# Mutational analysis of a minibinder against a Corallococcus DUF985 protein

The target was a DUF985 domain-containing protein from Corallococcus.

Target sequence: MVEELVRRLDLKPHPEGGYYRETYRAAFQVQTLRGRRSAGTAIYYLLQRGEFSAWHRVVGADELWLFHDGEPMALHLVHEDGRLESPVLGRDVTQGHQPQVLVPAGVLQAAEPLGAYTLVGCTVSPGFEFADFELPEAEAMVARHPAHEALLRRFAKAGPR

Starting minibinder sequence: MSEEELLSEALRRIREHYGLPSEEEAERELNALAHASPLAGRAGPSGSLRAYLEFLIRRYPRR

Predicted starting complex, target first:
């Protein structure tokens, strides 16, 4: 099942686990406060049970997570003011799942599949550049948001398996 | 190595690993890797771009 998706969508293994592929990078560029950027980018992103997207943030650009296939995915957002949101990305709106979730620029995010796997699209506008990626240390995040310590530590790092 | 030197080395290793025809395509691949990251978390104290570049260099050995 995952093997079929990887083959059919031409997904690449990520060195940290899961699978990905960039599917879109706009040829049109825009000037931003952080320099020139593509107008937008998108990837496929596939996580399996036991994998997660560790806490990180994208500076200067908004990200949309778009559900595509598999089981639902838990997202956790810690806003700059400390407010926590934990939407469930999924197909079934009657269960309160959201087929797409916005992560505003600068918001800490983490994610994990709630079942065997989840396939998503992730778009970033303006387009994602490596320089926009921030991966804060657990202690720094806990110092800023002590009320969320357990959740912050849960997805802050994973050891070798 | 400086962060600039680490970035250059990571791009070269990515380019070689995927057989990419240009540095521009290697930069696109690095951007996609980072966008899809972090998966399975990162062990250790570093949450910096430097640490991530060092990780990539180790995972894509030179030919």
């Amino acid at each position: 099942m995952v093997e079929e998706l990887v083959r059919r969508l031409d997904l690449k293994p990520h060195p940290e686990g899961g699978y990905y592929r960039e599917t879109y990078r706009a040829a049109f560029q825009v000037q931003t406060l952080r320099g020139r950027r593509s107008a937008g980018t998108a990837i496929y992103y596939l996580l399996q049970r036991g994998e997660f997207s560790a806490w990180h943030r994208v500076v200067g650009a908004d990200e949309l997570w778009l559900f595509h296939d598999g089981e639902p995915m838990a997202l956790h957002l810690v806003h700059e003011d400390g407010r926590l949101e934990s939407p469930v990305l999924g197909r079934d709106v009657t269960q309160g799942h959201q087929p797409q979730v916005l992560v505003p620029a600068g918001v800490l995010q983490a994610a994990e599949p709630l079942g065997a796997y989840t396939l998503v699209g992730c778009t970033v506008s303006p387009g994602f550049e490596f320089a926009d990626f921030e991966l804060p240390e657990a202690e720094a995040m806990v110092a800023r948001h002590p009320a969320h310590e357990a959740l912050l530590r849960r997805f802050a790092k994973a050891g070798p398996r | 190595m400086s962060e600039e030197e680490l970035l250059s080395e990571a791009l070269r290793r990515i380019r070689e690993h995927y057989g990419l025809p240009s540095e521009e395509e290697a930069e696109r691949e690095l951007n996609a890797l980072a966008h899809a990251s972090p998966l399975a978390g990162r062990a250790g104290p570093s949450g910096s771009l430097r640490a991530y570049l060092e990780f990539l260099i180790r995972r894509y050995p030179r030919r």

All structures and binding effects described here were model predictions, which experiments might not reproduce.

## 1. A32E+S46N

The first variant carried the binder mutations A32E+S46N, and its predicted binding worsened. Binder A32, in helix 2, had rested against target Y20, whereas S46, in the following loop, had no persistent contact. The variant could not be placed reliably on the target. Glutamate may have been too large or too charged for the space beside Y20, although its effect was not isolated. The starting design remained the template.

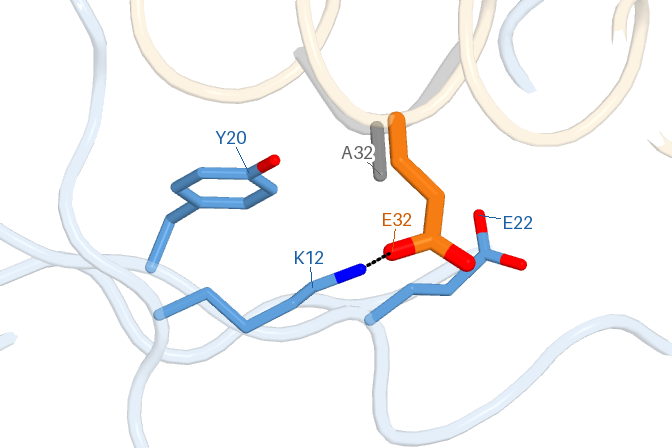
A32E beside target K12, Y20 and E22, with the old side chain in gray, the new one in orange and target residues in blue. Each close-up shows one of several predicted models, with close polar atoms joined by dashes; the discussion ignores those that don't recur across predictions.

## 2. H35Y+R42M

Following H35Y+R42M, the target was predicted to be bound less well than by the template. Binder H35, at the end of helix 2, had sat among target I43, C122, V124 and F128 while hydrogen-bonding to E63. Binder loop residue R42 had touched target E16. No dependable binding mode emerged, possibly because the larger tyrosine could not both fit this hydrophobic pocket and satisfy its acidic group.

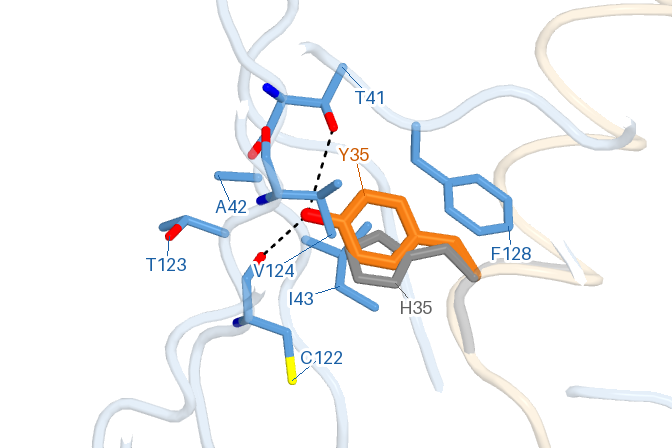
H35Y among target I43, C122, V124 and F128.

## 3. A34P+A43F+R59K

In the presence of A34P+A43F+R59K, modelled binding appeared greatly diminished. Binder A34 had nestled against target F128, F130 and F133, and the binder's loop residue A43 had grazed target A158. Binder R59, in helix 3, had hydrogen-bonded to the backbone of target P15. The new placement was uncertain. Proline lacks an amide hydrogen and may have distorted helix 2 where it met the aromatic patch.

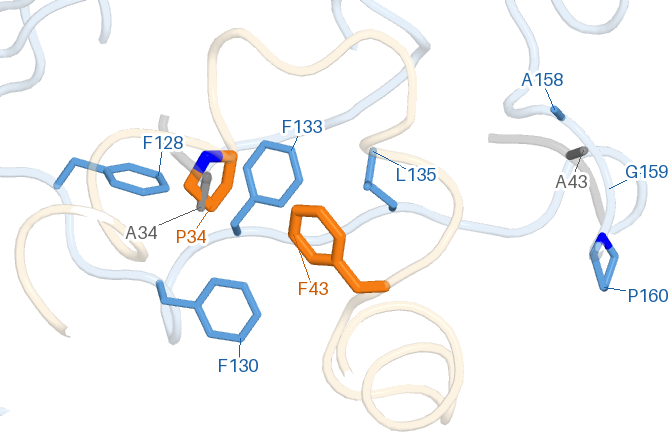
A34P and A43F with target F128, F130, F133 and A158.

## 4. R28N+R42Q+P45D

What R28N+R42Q+P45D did to predicted binding was weaken it. The binder adopted a different orientation, and its helix 2 lost the salt bridge from R28 to target E22. Binder Q42 hydrogen-bonded to target R25 and touched F128, where the arginine had contacted target E16. Binder D45, replacing a loop proline with no stable contact, lay near the similarly charged E22. Exchanging attraction for repulsion there plausibly contributed.

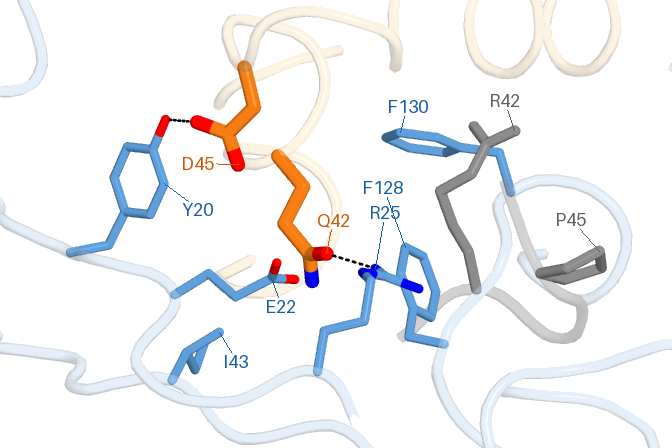
R42Q and P45D near target E22, R25 and F128, with the old binder superimposed on the new pose.

## 5. H35R+L39I

With H35R+L39I, the binder was expected to hold the target less avidly. Binder R35 formed a salt bridge with target E63 and a hydrogen bond to H56, but lacked histidine's contacts with target C122 and V124. In the loop, binder I39 gave up packing against target H14 and Y45 while gaining a backbone hydrogen bond to K157. The new polar interactions apparently did not repay the lost packing.

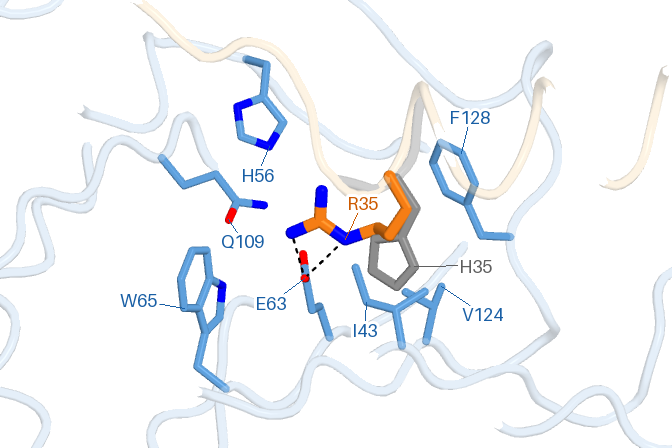
H35R with target I43, H56, E63 and F128.

## 6. L30I+A34P+F55W

The binder with L30I+A34P+F55W was a far weaker predicted hit than the template. Binder L30 and A34 had met the aromatic patch around target F130, while binder F55, in helix 3, had covered target P15 and E16. No reliable complex was obtained. A second severe loss involving A34P strengthened the suspicion against proline here, although that mutation was never examined alone.

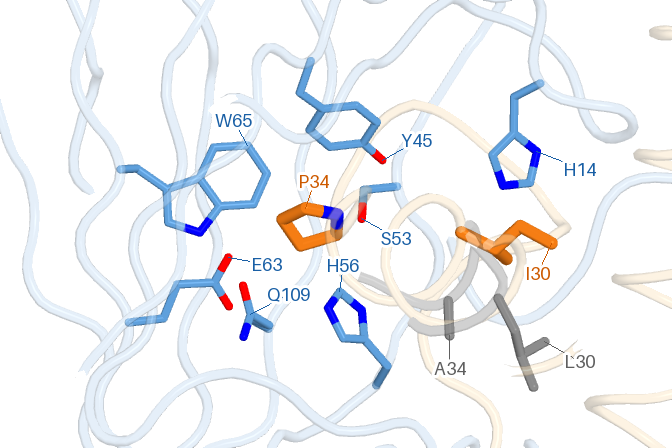
A34P and L30I, with the variant superimposed on the earlier design's pose and target H14, Y45, H56 and E63 shown.

## 7. L49K+Y52F

The mutations examined next were L49K+Y52F, and predicted binding improved. Both lay in helix 3. Binder K49 preserved leucine's packing against target F130 and F133 and added hydrogen bonds to their backbones, a combination suited to lysine's long hydrocarbon stem and terminal amine. Binder F52 stayed on target F130 but left E16, and binder Y18 gained a hydrogen bond to target Y20. Either mutation could have contributed, and both entered the template.

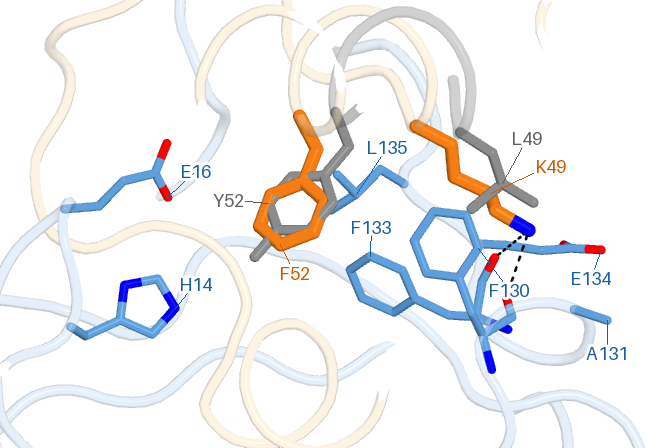
L49K and Y52F with target E16, F130 and F133.

## 8. Y18F+S37Q

Following Y18F+S37Q, the target was computed to be bound better than by the template. Binder F18, in helix 1, lacked the hydroxyl that had bonded to target Y20. In the loop, binder S37 had by now contacted only target F133. Its replacement also reached target H56, hydrogen-bonded to K157 and paired backbones with A54. Nearby, binder L39 shifted from target E16 to target F52. The remodelled loop probably outweighed the lost bond, and this variant became the template.

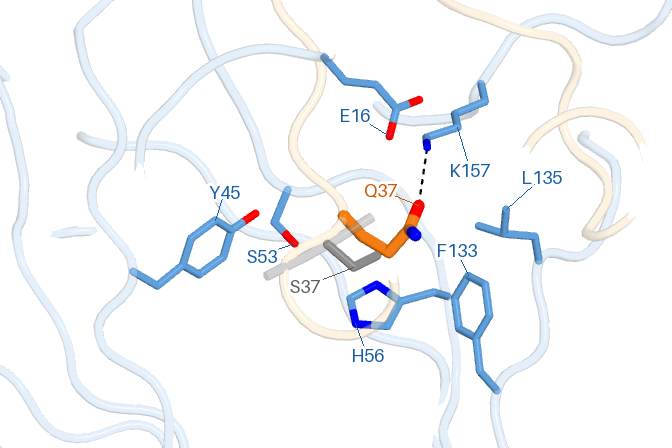
S37Q with target Y45, H56, F133 and K157.

## 9. L33F+F55Y

In the presence of L33F+F55Y, predicted binding appeared sharply diminished. Binder L33, in helix 2, had fitted against target H14, P15 and Y20. Phenylalanine kept the backbone hydrogen bond to H14 but no longer packed against that residue. Binder Y55 retained its neighbours and added a hydrogen bond to the backbone of target P15. A rigid ring may have fitted poorly at position 33, but these modest changes did not explain so large a loss.

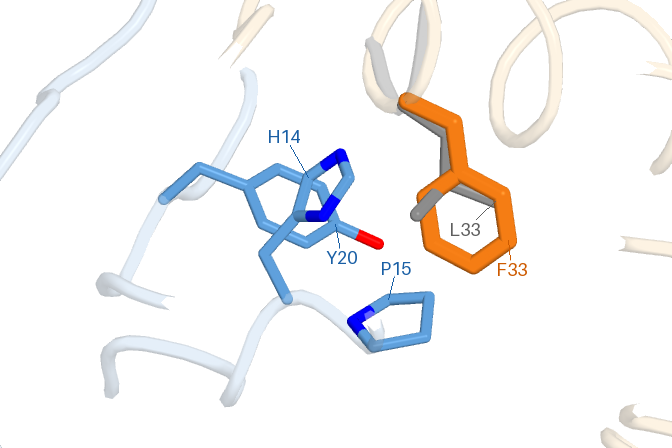
L33F beside target H14, P15 and Y20.

## 10. P21S+L39S+S48G

The effect of P21S+L39S+S48G on modelled binding was to strengthen it. All were loop mutations, and binder position 21 remained without a lasting contact. Binder S39 kept its backbone pairing and packing with target F52 but relinquished K157. Binder G48 formed a backbone hydrogen bond with target L135, which serine had only brushed, and binder P38 gained one to target K157. Smaller residues may have let the loop settle against the target. All three mutations were carried into the template.

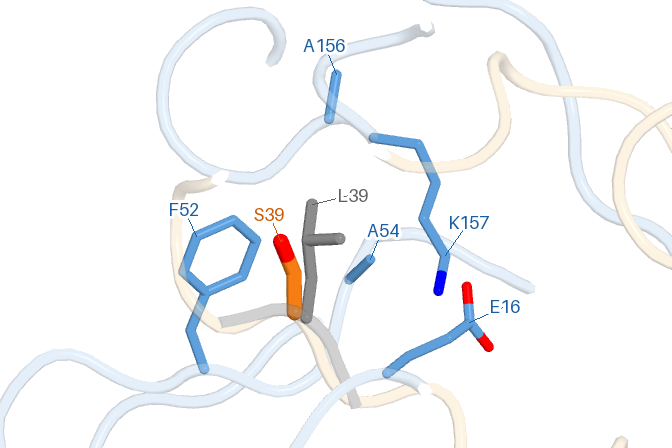
L39S with target F52, A54 and K157.

## 11. L33I+R50E

With L33I+R50E, the binder was expected to hold the target much as before. Binder I33 reproduced leucine's contacts with target H14, P15 and Y20, consistent with their similar size and aliphatic character. Binder position 50, in helix 3, had no persistent target partner with either charge. The template was retained.

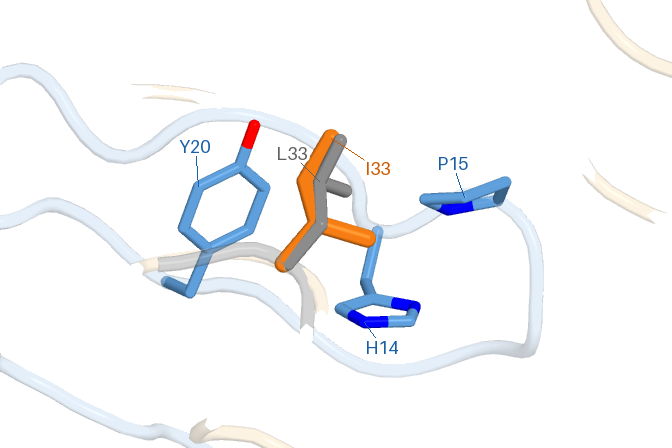
L33I beside target H14, P15 and Y20.

## 12. S46Q+G48Y

The binder bearing S46Q+G48Y was predicted to be a much weaker hit than the template. Binder position 46 made only glancing contacts before and after. Binder Y48 kept the backbone bond to target L135 and reached E137, while binder Q37 lost its packing against L135. The contacts offered little explanation, though replacing glycine with a bulky ring may have strained the loop.

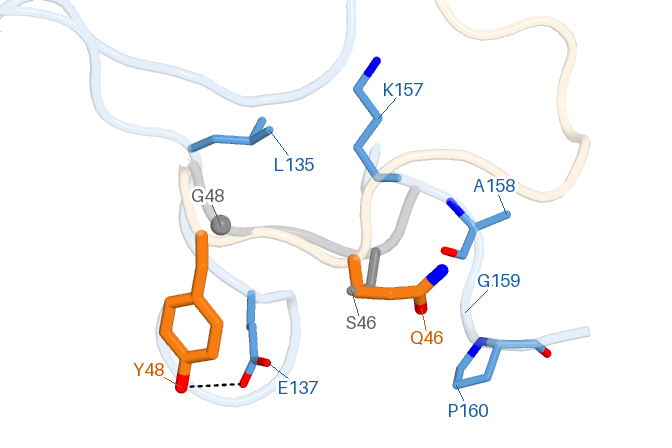
G48Y and S46Q near target L135, E137, A158 and G159.

## 13. L33I+R42E

The next variant carried L33I+R42E, and its predicted binding held about level. Binder I33 again preserved leucine's contacts. Binder R42 by now only skimmed target A158, so glutamate's lack of a stable partner presumably cost little. Packing of binder L30 against target F130 and binder Q37 against target L135 also disappeared without evident penalty. The template stayed unchanged.

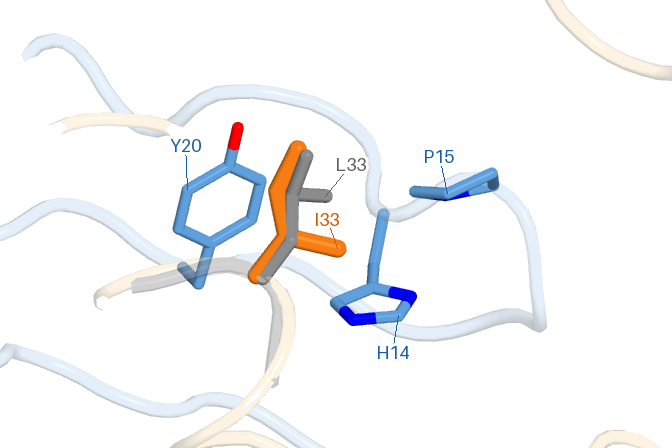
L33I with target H14, P15 and Y20.

## 14. A40L+G48F

Following A40L+G48F, the target was predicted to be bound far less well than by the template. Binder loop residues A40 and G48 had paired backbones with target E16 and L135, respectively, and both bonds vanished. Instead, the leucine lay against target E16, G17 and E51, and the phenylalanine against target E137. The salt bridge from binder R28 to target E22 was also lost. Added bulk may have displaced the loop, although neither mutation was isolated.

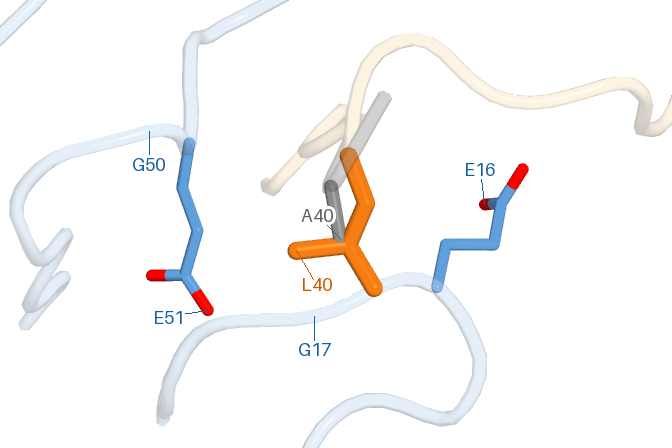
A40L near target E16, G17, G50 and E51.

## 15. E3L+L33I

In the presence of E3L+L33I, computed binding appeared essentially unaffected. Binder position 3, in helix 1, had no sustained contact in either form, and binder I33 once more matched leucine's interactions. Binder L56 gained contact with target P15 as binder L30 left target F130. Neither mutation was adopted.

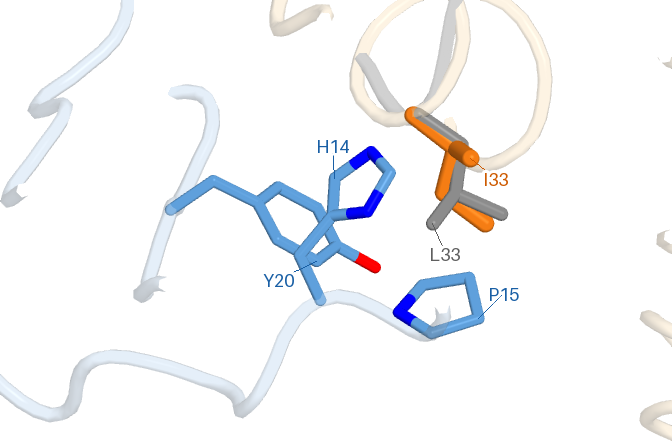
L33I alongside target H14, P15 and Y20.

## 16. R28K+R42L+F52A

What R28K+R42L+F52A did to predicted binding was weaken it severely. Binder K28 still touched target R25 but, despite its charge, did not reproduce arginine's salt bridge to E22. Binder L42 had no stable partner. Truncating binder F52 removed the ring that had lain against target E16 and F130. The missing salt bridge and aromatic packing were both plausible causes.

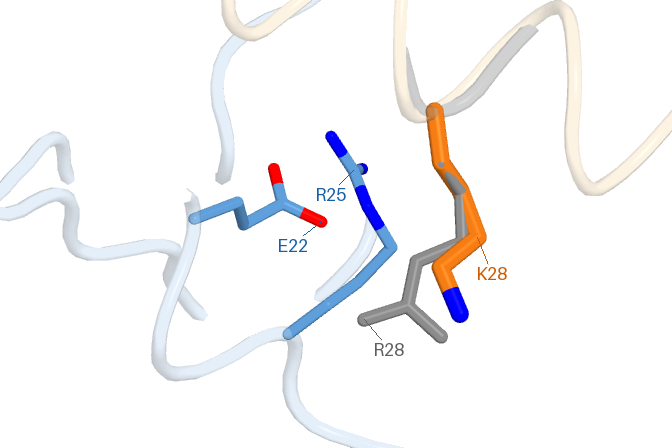
R28K beside target E22 and R25.

## The preferred design and the target's requirements

The best design was variant 10, which carried Y18F+P21S+S37Q+L39S+S48G+L49K+Y52F. Its interface was modelled with confidence, and its predicted binding was far better than that of the starting design.

Final sequence: MSEEELLSEALRRIREHFGLSSEEEAERELNALAHAQPSAGRAGPSGGKRAFLEFLIRRYPRR

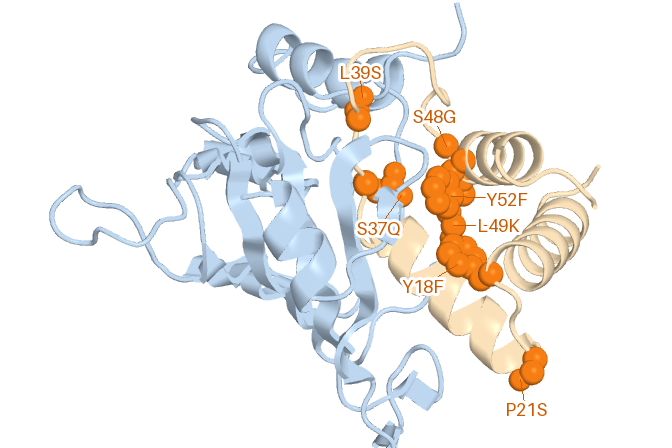
The whole final complex, with the target in pale blue, the binder in pale orange and side chains differing from the start as orange spheres.

Because mutations were always combined, preferences at single positions remained inferences. In binder helix 2, the predictions favored arginine at 28 opposite target E22, alanine at 32 and 34 against the target's aromatic residues, leucine or isoleucine at 33, and histidine at 35 in the pocket containing target E63. Binder E29 and N31, never varied, supplied polar contacts to target K12 and E129, respectively.

In the binder loop, they favored glutamine at 37 and small residues at 39, 40 and 48, whose backbones paired with the target's. In helix 3, they favored lysine at 49 and phenylalanine at 52 against target F130, with binder F55 and R59 retained beside target P15.

The predictions argued against proline at binder position 34, aromatic rings at 33, 35 or 48, added bulk at 32 or 40, and loss of the ring at 52, whereas the mutations tried at 3 and 50 were tolerated. Overall, they favored closely fitted helical side chains and a compact loop able to hydrogen-bond to the target's backbone.